Scientist: The target is DNA polymerase V from Yersinia: MARRQDVPIAFIASIVIEPSGRKVVTTARFITELEKVNHHYSPSQANDYIVRYERNWKLLEEKDNGLNTYFMFNSY

The starting nanobody, numbered sequentially like the target, is: QLQLVESGGGLVQAGGSLRLSCTASGSTLSMGWFRQGPGKEREFVAYIVVSKGSTYYADSVKGRFTISRDNAKNTLYLQMNSLKSEDTAVYYCAAEPQYGQYKDVWGKGTRVTVSS

Here is the predicted structure of the unmutated complex.
């Protein structure tokens, strides 16, 4: 069932760690994890969630289809 | 390394139809189509989220193009109907790999020319 608390859980599940240790989330991976828990976000909705509620994350790459890349900027 | 191979491009008259294919060599989270027309920037066309088959379209192609996927063959399709001269472009398949790294992988592209 789709629950509000599943959204941040899906965000955490979408984190990929680069060899450098930098944490990255892509919009596509976040949408994929959200769909696993019955949340059906558009790219716009997924990006809006990240910008509004994931405060330690910044845009790394913006794409014309809205499938962006974000990284965690606070390493401490 | 994930590889993508497109096919199905060609010359077609306005109002006609064409079907593009893209075969992936491995598992993907998303697959989609972009296009780049003469003298234009690359633009998004359509994509599919593989887990549930959710589809998304650019406004310029809604109602005319249909994206679909054959999961058993790892093959993405783009059915293009009611083609217009503005649809003339090189069409690129792109996918985010499920495993390894997060960056999109791109095909070489397939050319679609729509004549008046």

All structures and effects on binding here are computed predictions, not measurements.

The first variant is Y102H, in the binder's CDR3. Tyr102 hydrogen-bonds to the target's Glu18 and lies against strand residues Glu18, Val24, Thr26 and Thr69. What happens?

Colleague: The substitution is predicted to be harmful, so the starting design remains the template. No reliable pose emerges. Histidine's smaller, more polar ring probably cannot both cover that surface and reach Glu18.

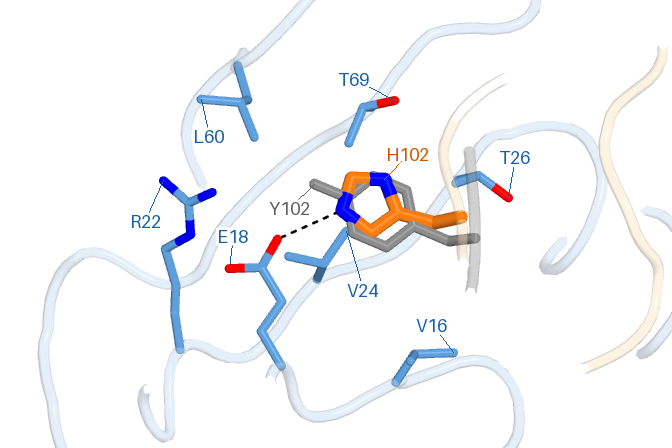
Y102H, with the old side chain in gray, the new one in orange and target residues, including Glu18, Val24, Thr26 and Thr69, in blue. These views use one predicted model apiece and draw its polar contacts as dashes; the text counts only contacts that most of the models share.

Scientist: Also in CDR3, Glu96 touches and hydrogen-bonds to the target's Thr26 and forms a salt bridge with its Arg29. What about E96L?

Colleague: That is predicted to be very harmful, and the template stays. The binder cannot be placed with confidence, plausibly because leucine can supply neither the hydrogen bond nor the negative charge.

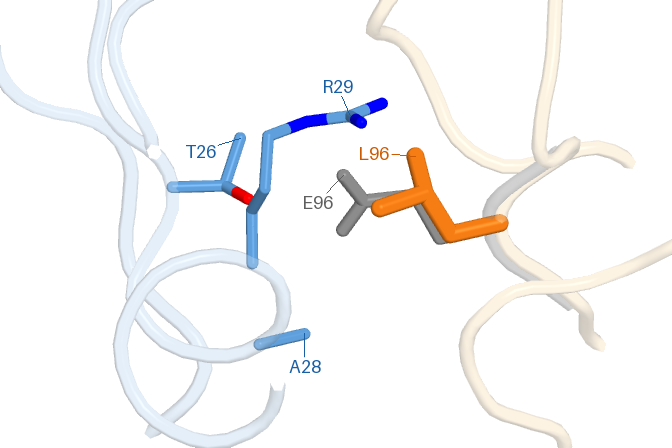
E96L beside the target's Thr26, Ala28 and Arg29.

Scientist: Val49, in CDR2, rests on Thr32 in a target helix. How does V49I fare?

Colleague: It is predicted to be very helpful and becomes the template. Ile49 contacts the target's Ile31 and Pro43. The extra carbon seems to let a similarly branched side chain reach a more hydrophobic patch.

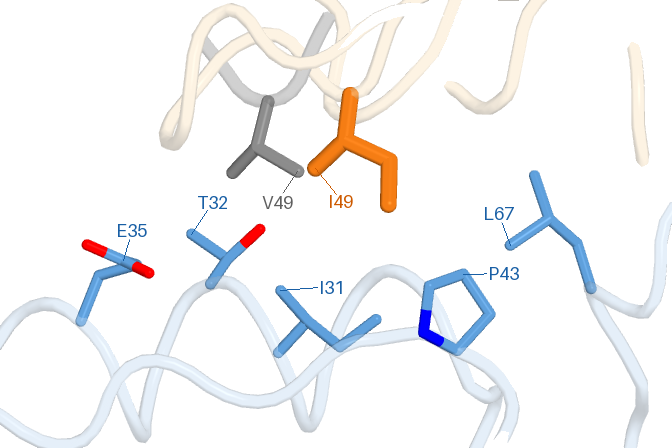
V49I with the target's Ile31, Thr32 and Pro43.

Scientist: Tyr47, at the edge of CDR2, lies against the target's loop residues Asn65 and Leu67 and hydrogen-bonds to the Asn65 backbone. And Y47R?

Colleague: Arginine is predicted to be very harmful there, so Tyr47 stays. The resulting pose is uncertain. A flexible, charged chain is probably a poor replacement for a ring next to nonpolar Leu67.

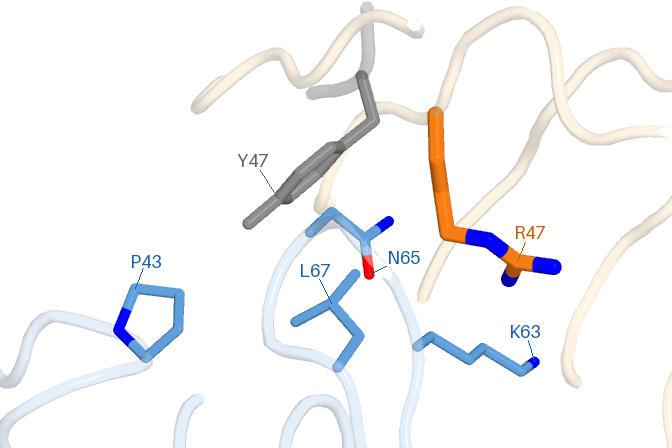
Y47R near the target's Pro43, Asn65 and Leu67.

Scientist: Ser30, in CDR1, only grazes the target's Ala28 and Leu67. What does S30Y do?

Colleague: This one is predicted to be helpful and is carried forward. Tyr30 settles against Leu67, and the backbone of the binder's Gln101 gains a hydrogen bond to the target's Arg29. The ring likely fills space that serine leaves empty.

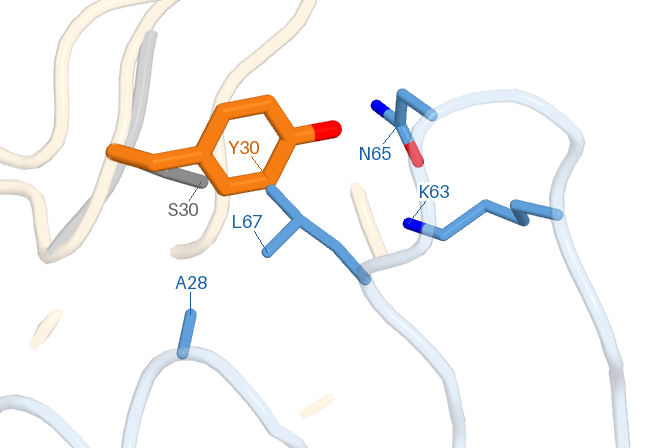
S30Y with the target's Ala28, Asn65 and Leu67.

Scientist: Just past CDR2, Tyr56 sits against the target's Pro43. How about Y56L?

Colleague: It is predicted to be very harmful, leaving the template as it is. Leu56 merely brushes the target's Asn65. The binder's Phe44 loses its packing and backbone hydrogen bond with the target's Asp64, and binder Tyr47 loses its bond to the Asn65 backbone. The ring on Pro43 may brace this whole side of the interface.

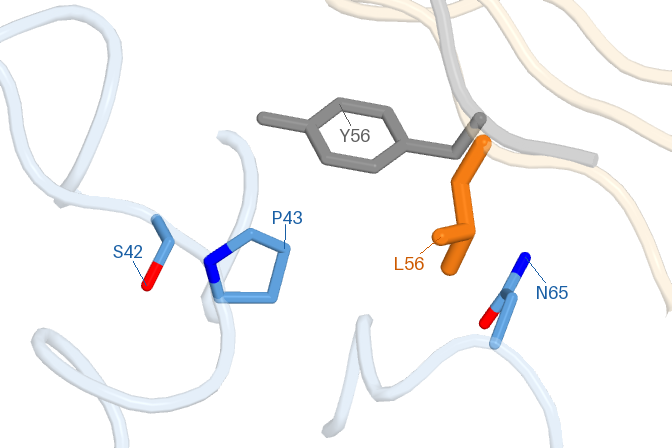
Y56L beside the target's Ser42, Pro43 and Asn65.

Scientist: Leu29, in CDR1, covers Ala28, Arg29 and Thr32 on the target helix. What comes of L29E?

Colleague: Glutamate is predicted to be very harmful, and Leu29 is kept. There is no dependable pose to inspect. Even with Arg29 nearby, partly burying a carboxylate probably costs more than it returns.

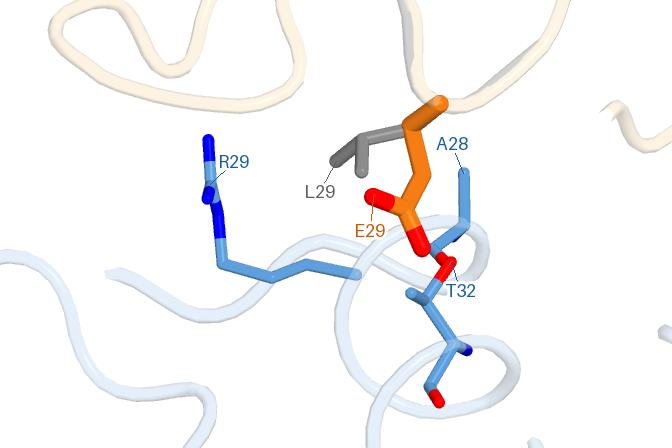
L29E with the target's Ala28, Arg29 and Thr32.

Scientist: The binder's Tyr30 now leans on the target's Leu67. What about Y30K?

Colleague: The variant is predicted to be very harmful and is dropped. Its placement is unresolved, but lysine presumably offers Leu67 less surface than a ring, and its charge may be unwelcome near the target's Lys63.

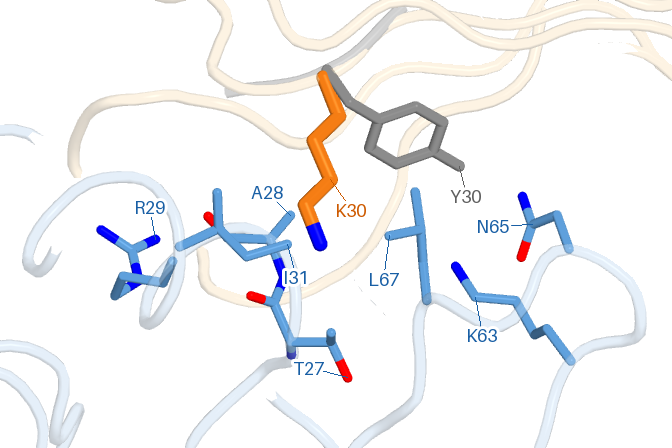
Y30K near the target's Ala28, Lys63 and Leu67.

Scientist: Next is K52G/Q98E. Lys52, in CDR2, touches the target's Glu35 and His40 and hydrogen-bonds to its Tyr41 backbone. Gln98, in CDR3, bonds through its own backbone to the target's Arg29. How does the pair do?

Colleague: Together they are predicted to be helpful, and both enter the template. The Gly52 backbone and the binder's Ser51 now hydrogen-bond to Glu35, while Glu98 keeps the bond to Arg29. Binder residues Ile49, Ser51 and Gln101 lose contacts with the target's Leu67, Thr32 and Arg29, respectively. Glycine may let the loop approach Glu35, and glutamate may complement Arg29's charge, but neither can be credited alone.

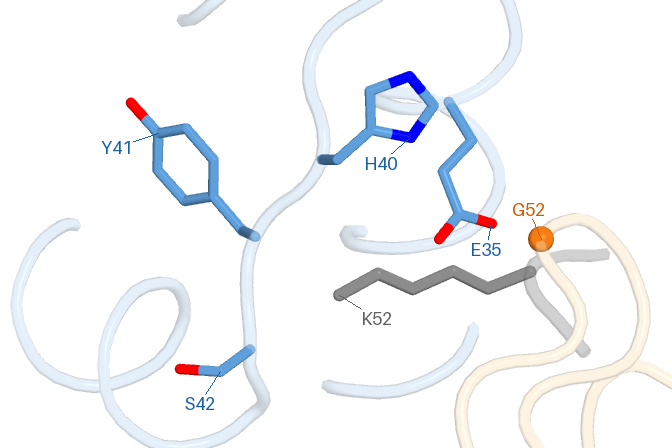
K52G with the target's Glu35, His40 and Tyr41.

Scientist: And Y47I/E98Q? The binder's Tyr47 contacts the target's Pro43, Asn65 and Leu67 and bonds to the Asn65 backbone, while Glu98 has that backbone bond to Arg29.

Colleague: The combination is predicted to be harmless but no real gain, so the template is unchanged. Ile47 still touches Asn65 and Leu67, Gln98 retains the backbone bond, and the binder's Tyr30 reaches the target's Ala28. Nonpolar packing at 47 may matter more than the hydroxyl, though the two substitutions could offset each other.

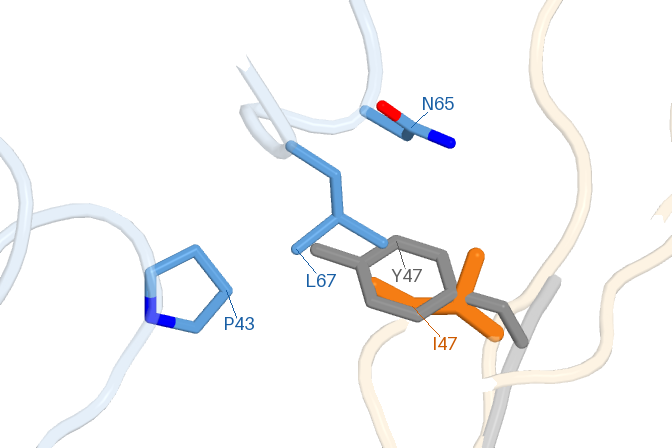
Y47I beside the target's Pro43, Asn65 and Leu67.

Scientist: The binder's Tyr102 still spans the target's Glu18, Val24, Thr26 and Thr69, hydrogen-bonding to Glu18. What does Y102K give?

Colleague: Lysine is predicted to be harmful, so tyrosine remains. Lys102 touches only the target's Val16, and the binder's Glu96 loses its salt bridge to Arg29. A positive charge near Glu18 apparently cannot replace the broad ring, which may also steady CDR3.

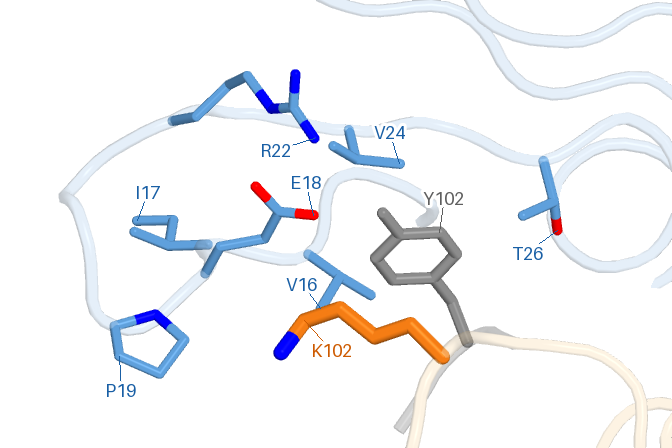
Y102K with the target's Val16, Glu18, Val24 and Thr26.

Scientist: What about L29H, where the binder's leucine lies on the target's Ala28, Arg29 and Thr32?

Colleague: It is predicted to be harmful and is not adopted. His29 touches the same residues and adds hydrogen bonds to Arg29 and Thr32, while the binder's Tyr30 and Ser51 gain contacts with Ala28 and Thr32. However, the binder's Pro97 loses its backbone bond to Arg29. A polar group here may disturb how CDR3 holds that arginine, outweighing the added contacts.

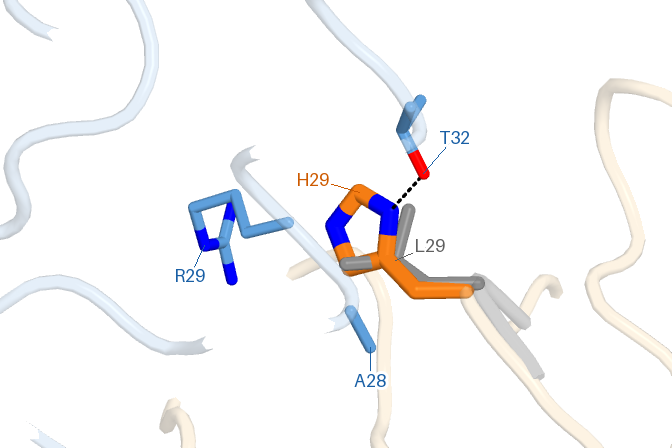
L29H against the target's Ala28, Arg29 and Thr32.

Scientist: Gln101, in CDR3, now makes only glancing contact with the target's Arg29. How does Q101S compare?

Colleague: Serine is predicted to be harmless, about level with the template, which keeps Gln101. Ser101 also just skims Arg29, suggesting that neither side chain contributes much.

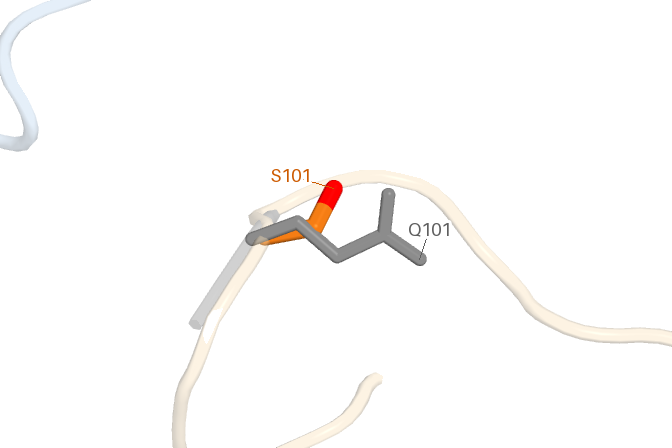
Q101S, with no target residue close enough to be drawn.

Scientist: Ser51, in CDR2, hydrogen-bonds to the target's Glu35. What happens with S51A?

Colleague: The change is predicted to be harmless, without an advantage, so Ser51 stays. Ala51 rests against the target's Thr32 and Glu35, and the binder's Gly52 loses its backbone bond to Glu35. New packing may compensate for the lost bonds, or those bonds may be worth little in competition with water.

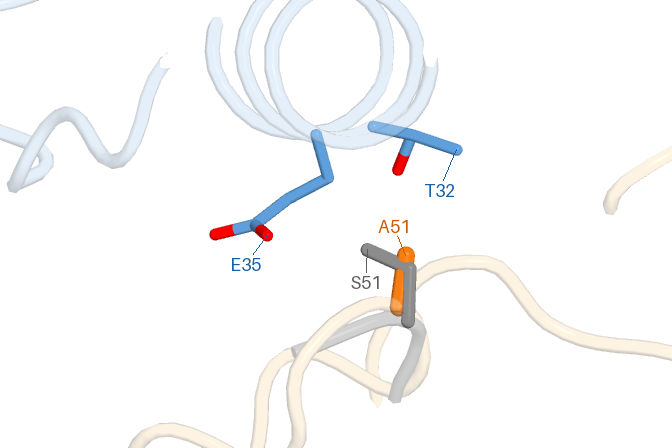
S51A with the target's Thr32 and Glu35.

Scientist: The binder's Glu96 has its packing and hydrogen bond with the target's Thr26, plus the salt bridge to Arg29. And E96S?

Colleague: That is predicted to be very harmful, and glutamate is retained. No trustworthy pose results. Since small, polar serine fares poorly just as leucine does, the position probably needs glutamate's charge and reach.

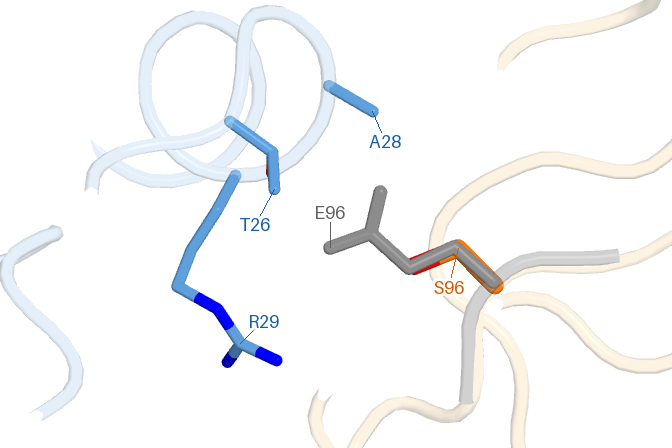
E96S near the target's Thr26, Ala28 and Arg29.

Scientist: The binder's Ile49 sits on the target's Ile31. What is the effect of I49H?

Colleague: Histidine is predicted to be harmful, so the template keeps Ile49. His49 contacts the target's Ala28 and Ile31 and hydrogen-bonds to Thr32, but the binder's Tyr47 and Gly52 lose their bonds to Asn65 and Glu35. A flat, polar ring likely fits this patch less well and shifts its neighbours.

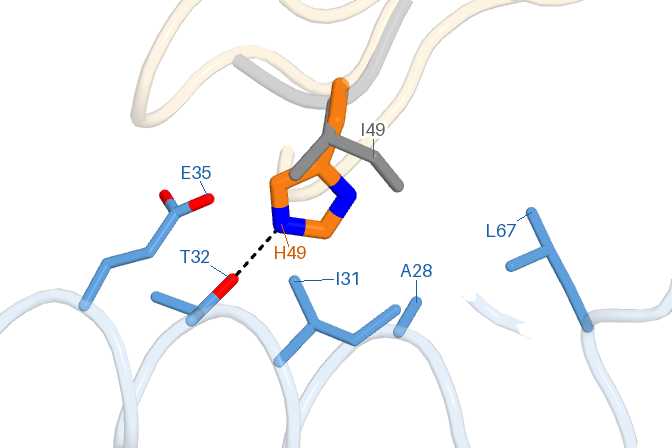
I49H with the target's Ala28, Ile31 and Thr32.

Scientist: Consider Y47N/E98D. The binder's Tyr47 lies on the target's Pro43, Asn65 and Leu67, bonding to the Asn65 backbone, and the Glu98 backbone bonds to the target's Arg29. What follows?

Colleague: The pair is predicted to be very harmful, and neither is kept. Asn47 hydrogen-bonds to Asn65 without the old packing, and Asp98 scarcely reaches Arg29. The binder also loses Glu96's salt bridge and Phe44's backbone bond to Asp64. Its Ile49 moves from Ile31 to Leu67, and its Tyr102 gains a hydrogen bond to the target's Arg22 and contact with Leu60. The shorter side chains may let the interface slip, but their effects cannot be separated.

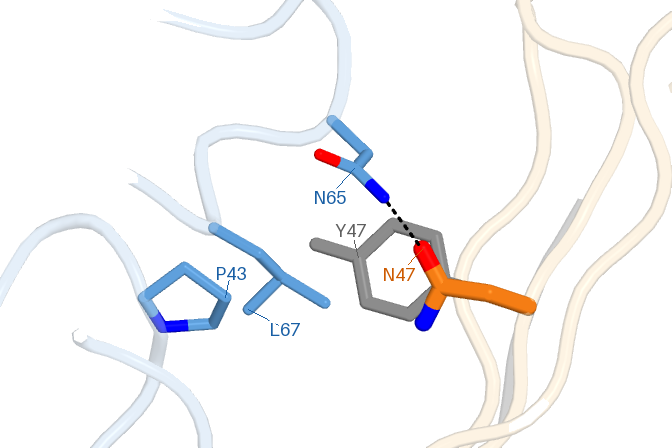
Y47N beside the target's Pro43, Asn65 and Leu67.

Scientist: Pro97, in CDR3, hydrogen-bonds through its backbone to the target's Arg29. How about P97G?

Colleague: Glycine is predicted to be harmless, making little difference, and Pro97 stays. Gly97 forms the same backbone bond, so the proline ring seems dispensable.

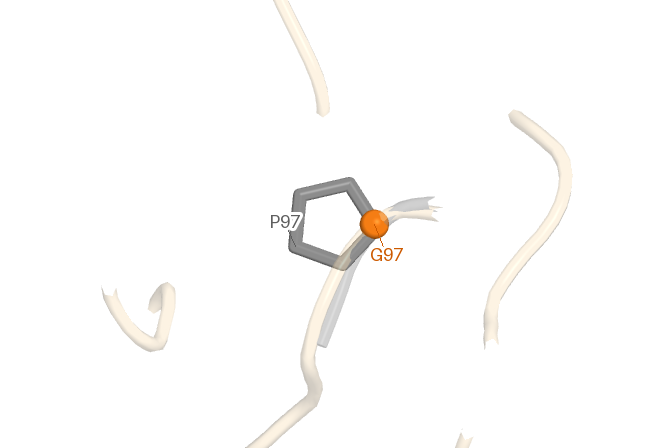
P97G, with no target residue near enough to be shown.

Scientist: Which design comes out best overall?

Colleague: The one carrying S30Y/V49I/K52G/Q98E, which is predicted to bind far better than the start: QLQLVESGGGLVQAGGSLRLSCTASGSTLYMGWFRQGPGKEREFVAYIIVSGGSTYYADSVKGRFTISRDNAKNTLYLQMNSLKSEDTAVYYCAAEPEYGQYKDVWGKGTRVTVSS

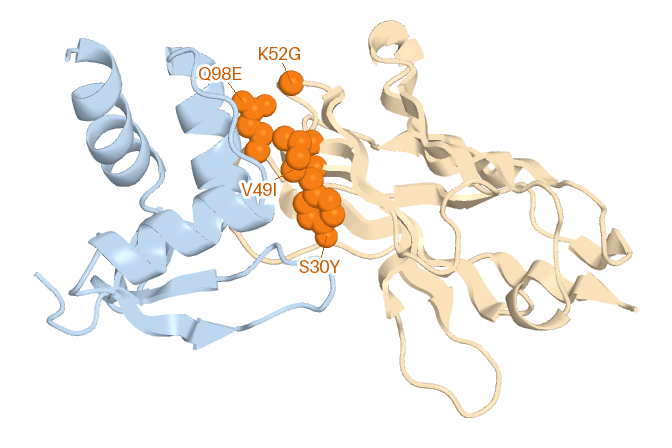
The whole final complex, with the target in pale blue, the binder in pale orange and side chains that differ from the start as orange spheres.

Scientist: So what does this target want from a binder?

Colleague: The predictions favor glutamate at binder position 96, facing the target's Thr26 and Arg29, and tyrosine at 102, across the strands by Glu18. They favor aliphatic side chains against the helix, Leu29 and Ile49, and aromatic ones at 30 and 56, against the target's Leu67 and Pro43. Position 47 appears to need hydrophobic bulk, from tyrosine or perhaps isoleucine. Gly52 and Glu98 are favored as a pair, while 51, 97 and 101 tolerate the smaller residues tried.

They argue against removing the charge at 96, replacing the tyrosines at 56 and 102, or putting charged or strongly polar side chains at 29, 30, 47 or 49, even where these offer new hydrogen bonds.